Substitutions in a minibinder against an Acetomicrobium BMC domain protein

A helical glutamate was the only acidic residue at the site studied on this BMC domain-containing protein from Acetomicrobium, where it accompanied aliphatic side chains, lysines and loops with accessible backbone. All structures and changes in binding were computed by a model that judged predicted interfaces, and none was measured.

Target sequence: MALQWELIIAPSVSCKRIIKNRIRRGISSKEDQELLDSVKWGAVLILQGMVAQTIAAVDIATDIASVEAFEVMGNCPQHMPAVAIVGAVAEVERALEALKGGGKLQ

Starting sequence of the 92-residue minibinder: GLSLSEIRLGLKRILMKGAEANFESEEVRERAIEAVESFLARHVGEEKAEKGAEILRSALAEDPERLSQADYDDEGSEKLRSVVRKILKAVQ

In silico complex, binder last:
Amino acid sequence: MALQWELIIAPSVSCKRIIKNRIRRGISSKEDQELLDSVKWGAVLILQGMVAQTIAAVDIATDIASVEAFEVMGNCPQHMPAVAIVGAVAEVERALEALKGGGKLQ
Amino acid sequence: GLSLSEIRLGLKRILMKGAEANFESEEVRERAIEAVESFLARHVGEEKAEKGAEILRSALAEDPERLSQADYDDEGSEKLRSVVRKILKAVQ
């Protein structure tokens, strides 16, 4: 089953704030907080779908490109995980193309 | 043709790649201006493409360092997004 996805390039301050606040809900370590504070926000690729496919997509993205991945916490009753893949636009787009080529995305 | 949303995304892509390559370089500035003009010419015509390219040239002449910080500085990011909005107005 393929993941839903959205690509956001040059996200607004409000967009970044919403995403970062949701990411912070799931961060339990100072190291992960510092990582979130240091990443480039050239682009954000949001992925959502079944747990197994979402986790596998993160592994592919972070292996192929110099990006960081964060779980985006939500209150959805369906408990469908979402992740944000964040970095320079060229790196995020490389991750996106790899995921498309592997048949992971709708 | 491309929708307004798709044109916005394409402009953001071009400008953000330029920022990452550092607009303090004249080569990077000229490459980005040329890319914007070529992209717009294909989708909204030459007259509007020239206007959009000139808007970018003016913004890059004003503060290339600020625009180069767009992927890690909120003021840089908002400035870049402001330039995209100006170009979109000019091509509507």
């Amino acid at each position: 089953m393929a993941l839903q996805w959205e690509l956001i390039i040059a996200p607004s301050v409000s967009c970044k704030r919403i995403i970062k606040n949701r990411i912070r809900r799931g961060i339990s370590s100072k190291e992960d907080q510092e990582l979130l504070d240091s990443v480039k926000w050239g682009a954000v690729l949001i992925l959502q779908g079944m747990v197994a496919q979402t986790i596998a997509a993160v592994d592919i993205a972070t292996d192929i490109a110099s990006v960081e991945a964060f779980e985006v916490m939500g209150n959805c009753p369906q408990h469908m995980p979402a992740v944000a893949i964040v970095g320079a636009v060229a790196e995020v787009e490389r991750a996106l193309e790899a995921l498309k080529g592997g048949g992971k995305l709708q | 043709g491309l929708s307004l949303s798709e044109i916005r995304l394409g402009l953001k892509r071009i400008l953000m790649k330029g920022a990452e390559a550092n607009f303090e370089s004249e080569e990077v500035r000229e490459r980005a201006i040329e890319a914007v003009e070529s992209f717009l010419a294909r989708h909204v015509g030459e007259e509007k493409a020239e206007k959009g390219a000139e808007i970018l040239r003016s913004a890059l002449a004003e503060d290339p360092e600020r625009l180069s910080q767009a992927d890690y500085d909120d003021e840089g990011s908002e400035k870049l997004r402001s330039v995209v909005r100006k170009i979109l107005k000019a091509v509507q």

The binder met the target through helix 1, helix 5 and a loop. Each mutant was made from, and compared with, the best design up to that point, called the parent sequence.

D74V, in binder helix 5, gave a far poorer predicted binder. The aspartate had rested against target V13 and formed a salt bridge with target K16. Valine cannot pair with a lysine, although the mutant could not be placed reliably enough to show its contacts.

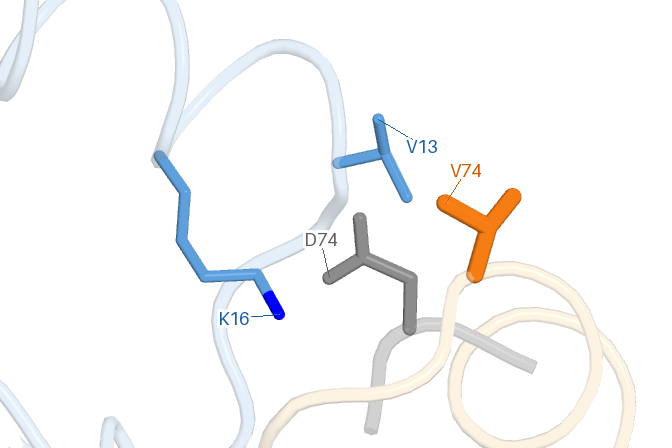
D74V with target V13 and K16, showing the old side chain in gray, the new one in orange and target residues in blue. In every panel, a dashed line is a polar contact in that particular model; some don't hold up in repeat predictions, and the text doesn't count them.

In helix 1, M16R was expected to hurt greatly. Binder M16 had lain against target A10, G42 and V89, and no dependable complex emerged with arginine. This nonpolar patch probably had little means of accommodating a large, charged group.

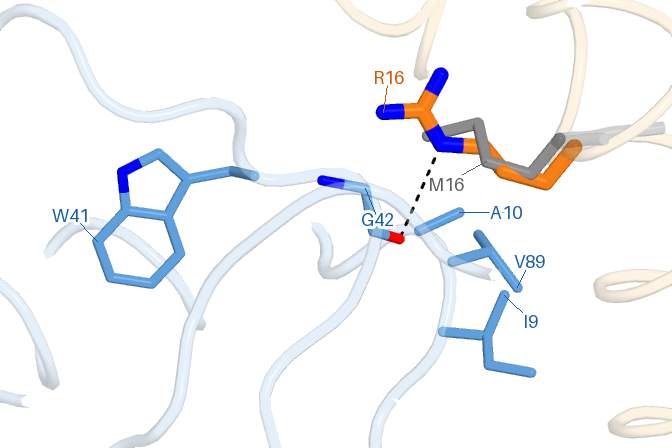
M16R with target I9, A10, W41, G42 and V89.

The R13K mutant, also in helix 1, was a poorer predicted binder. Like arginine, lysine touched target I9 and formed a salt bridge with target E93, so the contacts did not explain the loss. Arginine's broad guanidinium group may have offered better geometry.

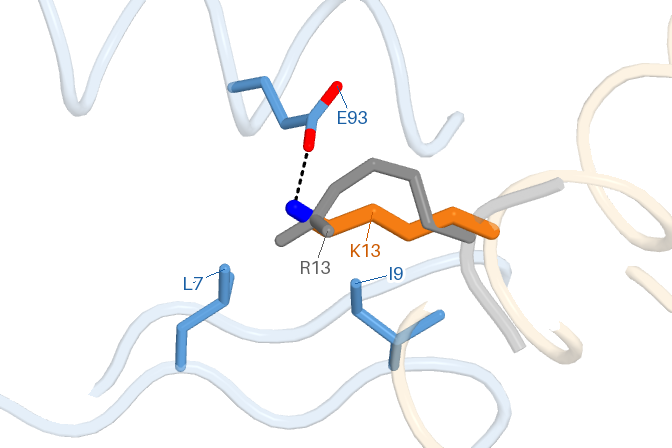
R13K with target L7, I9 and E93.

D74L was expected to hurt severely. Leucine might have suited target V13, but it removed the charge that had paired with target K16, and the mutant's position on the target was uncertain.

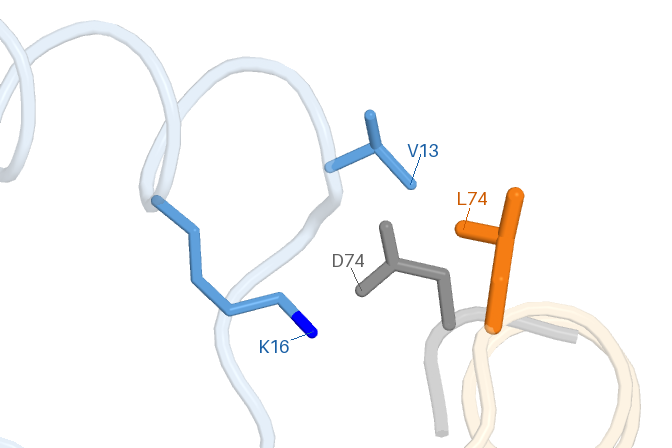
D74L with target V13 and K16.

The loop substitution D71Y left predicted binding about the same and was not kept. Aspartate had made a salt bridge with target K40 and a backbone-to-backbone hydrogen bond with target W41. Tyrosine instead lay against target K40, G42 and A88, while binder Y72 also reached K40. The added packing may have offset the lost polar contacts.

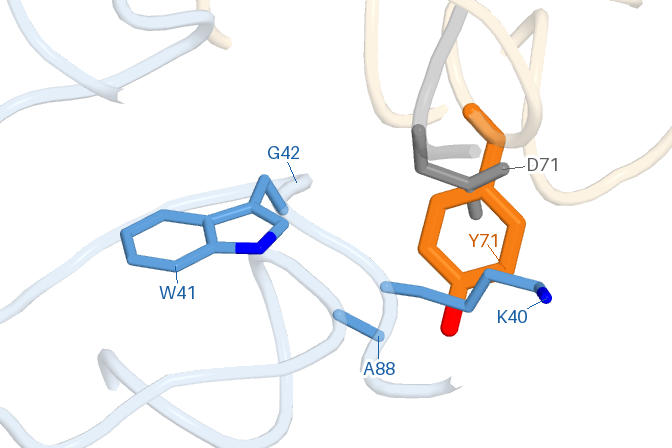
D71Y with target K40, W41, G42 and A88.

R13H produced a poorer predicted binder. Histidine still touched target I9 and E93, and binder M16 gained contact with I9, but the salt bridge to E93 became a hydrogen bond. Together with the lysine result, this suggested that arginine's shape mattered beyond its charge.

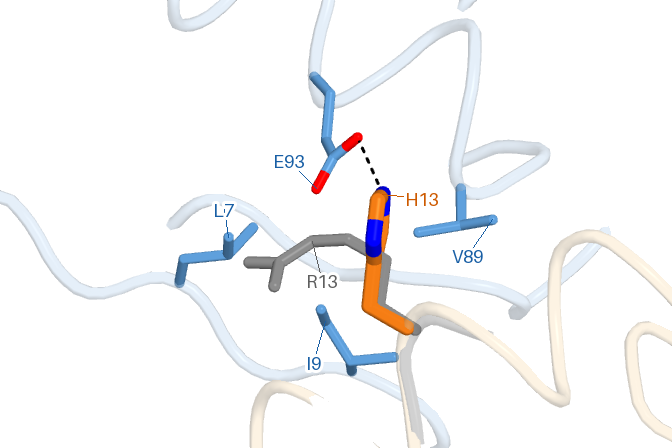
R13H with target L7, I9, V89 and E93.

With L80K in helix 5, the design became a much poorer predicted binder. Leucine had only grazed target A10, and the lysine mutant had no reliable placement. So marginal a contact hardly explained the loss, and the new charge may instead have disturbed the binder's own packing.

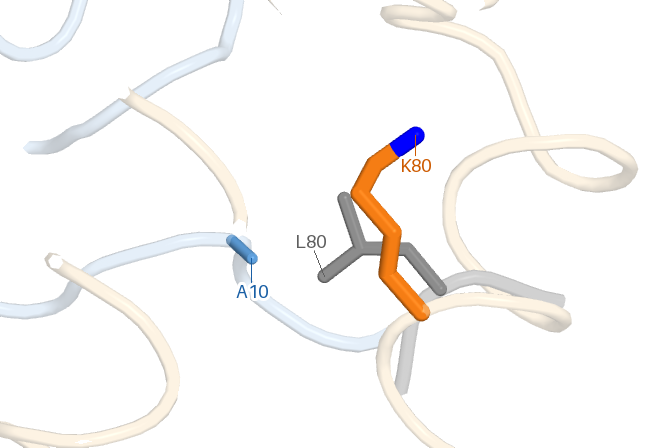
L80K with target A10.

E20M, in helix 1, was expected to hurt. Glutamate had contacted target A88 and hydrogen-bonded to the backbone of target V89, whereas methionine touched A88 and A90 without that bond. Binder D71 also exchanged its contacts with target K40 and W41 for contact with A88. A new hydrogen bond from binder K12 to the target A10 backbone and packing of binder M16 against target I9 apparently did not compensate.

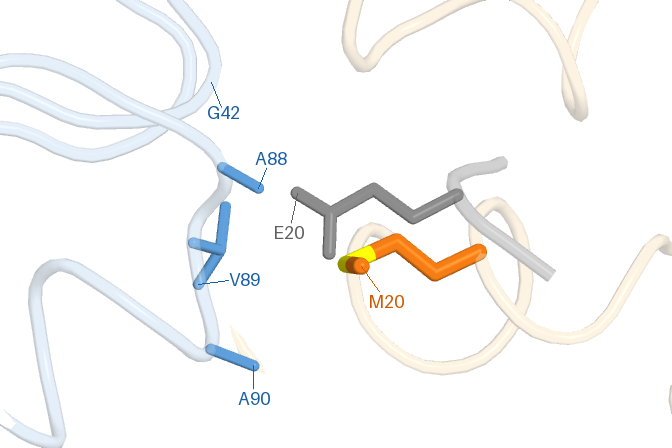
E20M with target G42, A88, V89 and A90.

D74T yielded a poorer predicted binder. Threonine only brushed target V13 and K16, with no salt bridge. Binder S77 lost its hydrogen bond to the target P11 backbone, though binder M16 gained contact with target I9. Being small and polar may have made threonine less disruptive than valine or leucine.

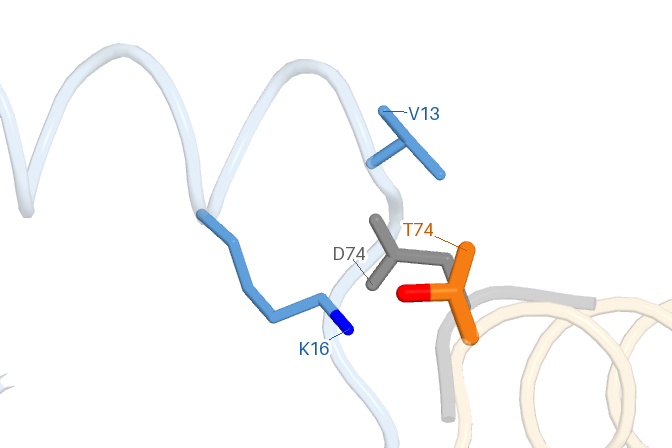
D74T with target V13 and K16.

The M16L mutant was a far poorer predicted binder, and its complex could not be modelled with confidence. Leucine preserved the hydrophobic character, so the surface formed by target A10, G42 and V89 probably also required methionine's slender, flexible shape.

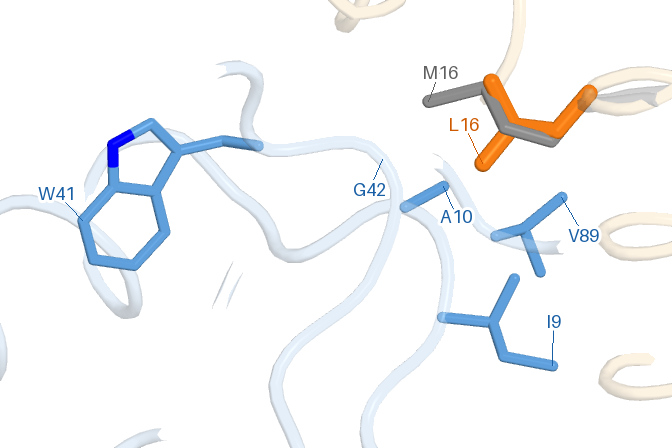
M16L with target I9, A10, W41, G42 and V89.

D74Y was expected to hurt badly. A bulky neutral ring replaced the carboxylate beside target V13 and K16, leaving no trustworthy arrangement to inspect. Every replacement here had removed the negative charge, and the more hydrophobic ones had fared worst.

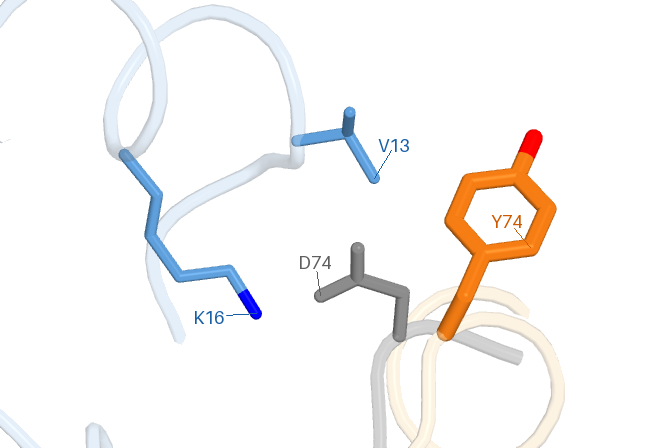
D74Y with target V13 and K16.

M16N made a much poorer predicted binder. Its contacts could not be established, but a short polar amide was presumably ill suited to covering target A10, G42 and V89 as methionine had done.

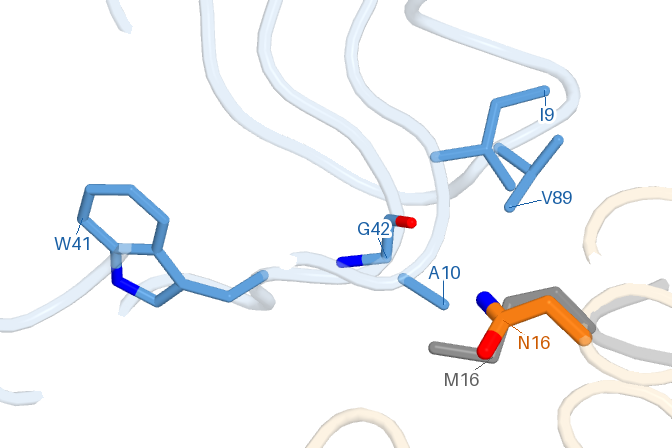
M16N with target I9, A10, W41, G42 and V89.

M16D was likewise expected to hurt greatly, and it gave no convincing bound structure. Aspartate lacks methionine's reach and is costly to strip of water against a nonpolar surface. Charged, polar and branched replacements had all fared badly, consistent with a close fit around methionine.

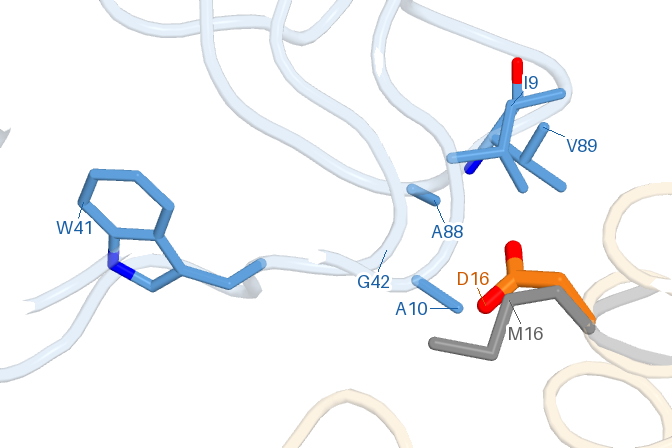
M16D laid onto the pose of the parent sequence, with target I9, A10, W41, G42, A88 and V89.

K17E, in helix 1, gave a better predicted binder and became the parent sequence. Lysine had formed a salt bridge with target E93, whereas glutamate lay against target V89 with its negative charge close to E93. Binder Y72 gained contact with target K40 as binder D71 lost its salt bridge there. Charge pairing alone pointed the opposite way, so the new packing may have outweighed it, but the contacts did not fully explain the gain.

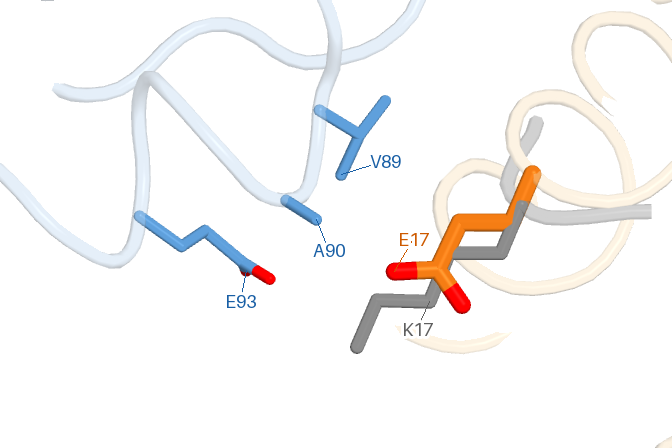
K17E with target V89, A90 and E93.

Adding K12Q in the same helix was expected to help greatly, and the parent sequence now carried K12Q/K17E. Glutamine retained lysine's hydrogen bond to the target I9 backbone and its contact with target A10, but no longer packed against I9. No new contact at this position accounted for the improvement. A neutral amide may have satisfied the backbone without the cost of partly burying a charge.

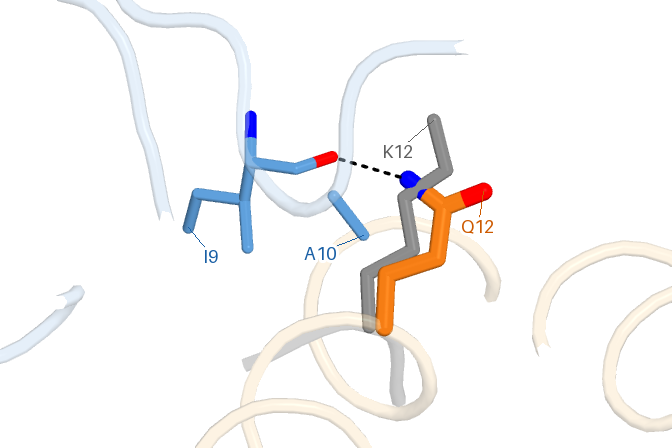
K12Q with target I9 and A10.

S77T, in helix 5, was expected neither to help nor to hurt appreciably, and serine was retained. In the current parent sequence, serine hydrogen-bonded to target K16 and the target P11 backbone. Threonine kept the K16 bond and traded the other for packing against target S12, V13 and K16, apparently an even exchange.

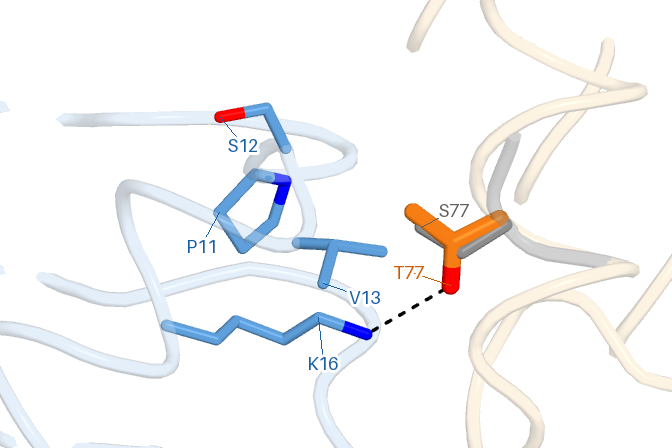
S77T with target P11, S12, V13 and K16.

E20Y resulted in a far poorer predicted binder. Tyrosine rested against target K40 and A88 but lacked glutamate's hydrogen bond to the target V89 backbone. Salt bridges from binder D71 to target K40 and from binder D74 to target K16, both absent from the parent sequence by then, returned without rescuing the mutant. As with methionine, the missing backbone bond was a likely cause, perhaps compounded by the ring's bulk.

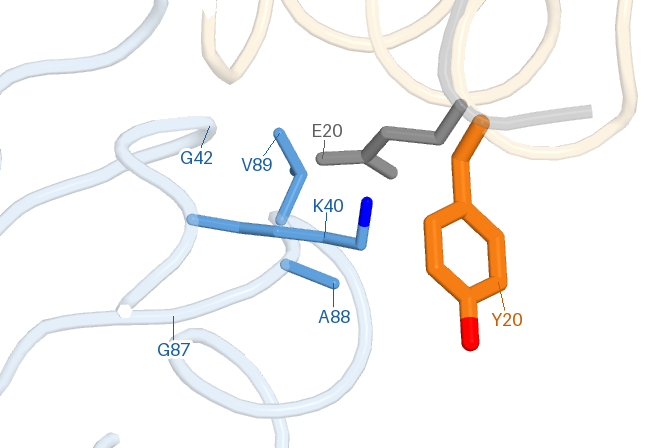
E20Y with target K40, G42, G87, A88 and V89.

R81L, in helix 5, was about as good a predicted binder as the parent sequence and was not carried forward. Leucine maintained contact with target S12 while giving up arginine's hydrogen bond to the target A10 backbone, which suggested that this bond contributed little on balance.

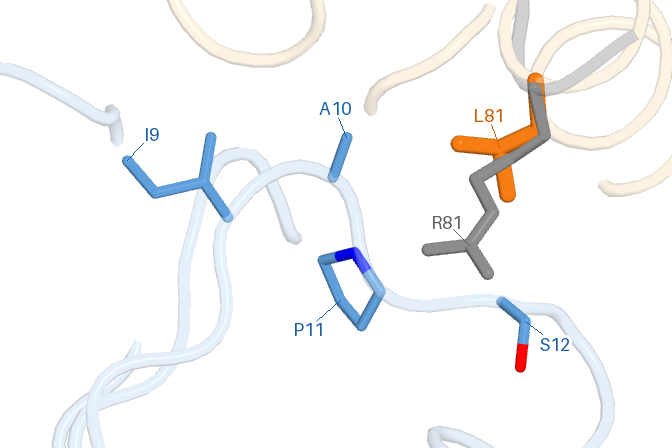
R81L with target I9, A10, P11 and S12.

The best design overall was K12Q/K17E, a far better predicted binder than the starting design, with a confidently modelled interface.

Final sequence: GLSLSEIRLGLQRILMEGAEANFESEEVRERAIEAVESFLARHVGEEKAEKGAEILRSALAEDPERLSQADYDDEGSEKLRSVVRKILKAVQ

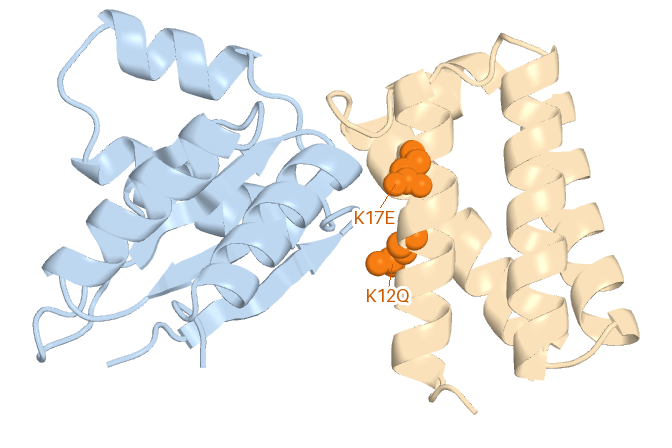
The whole final complex, with the target in pale blue, the binder in pale orange and the K12Q/K17E side chains as orange spheres.

Taken together, the predictions favored a helix 1 that covered target I9, A10, G42 and V89 while hydrogen-bonding to the nearby backbone. On the binder, they favored neutral glutamine over lysine at position 12, arginine at 13 to pair with target E93, methionine at 16 on the nonpolar patch, and glutamate at 20 to accept a hydrogen bond from the target V89 backbone. Glutamate was preferred to lysine at binder position 17, a warning against judging a design by its salt bridges alone.

In binder helix 5, the predictions favored aspartate at position 74 beside target V13, although its replacements were tested only while it still formed a salt bridge, and leucine over lysine at 80. Binder positions 71, 77 and 81 tolerated the substitution tried at each without clear gain. The changes expected to hurt, and so best avoided, were branched, polar or charged residues at 16, hydrophobic residues or threonine at 74, lysine or histidine at 13, a positive charge at 80, and side chains at 20 that gave up the bond to the target backbone.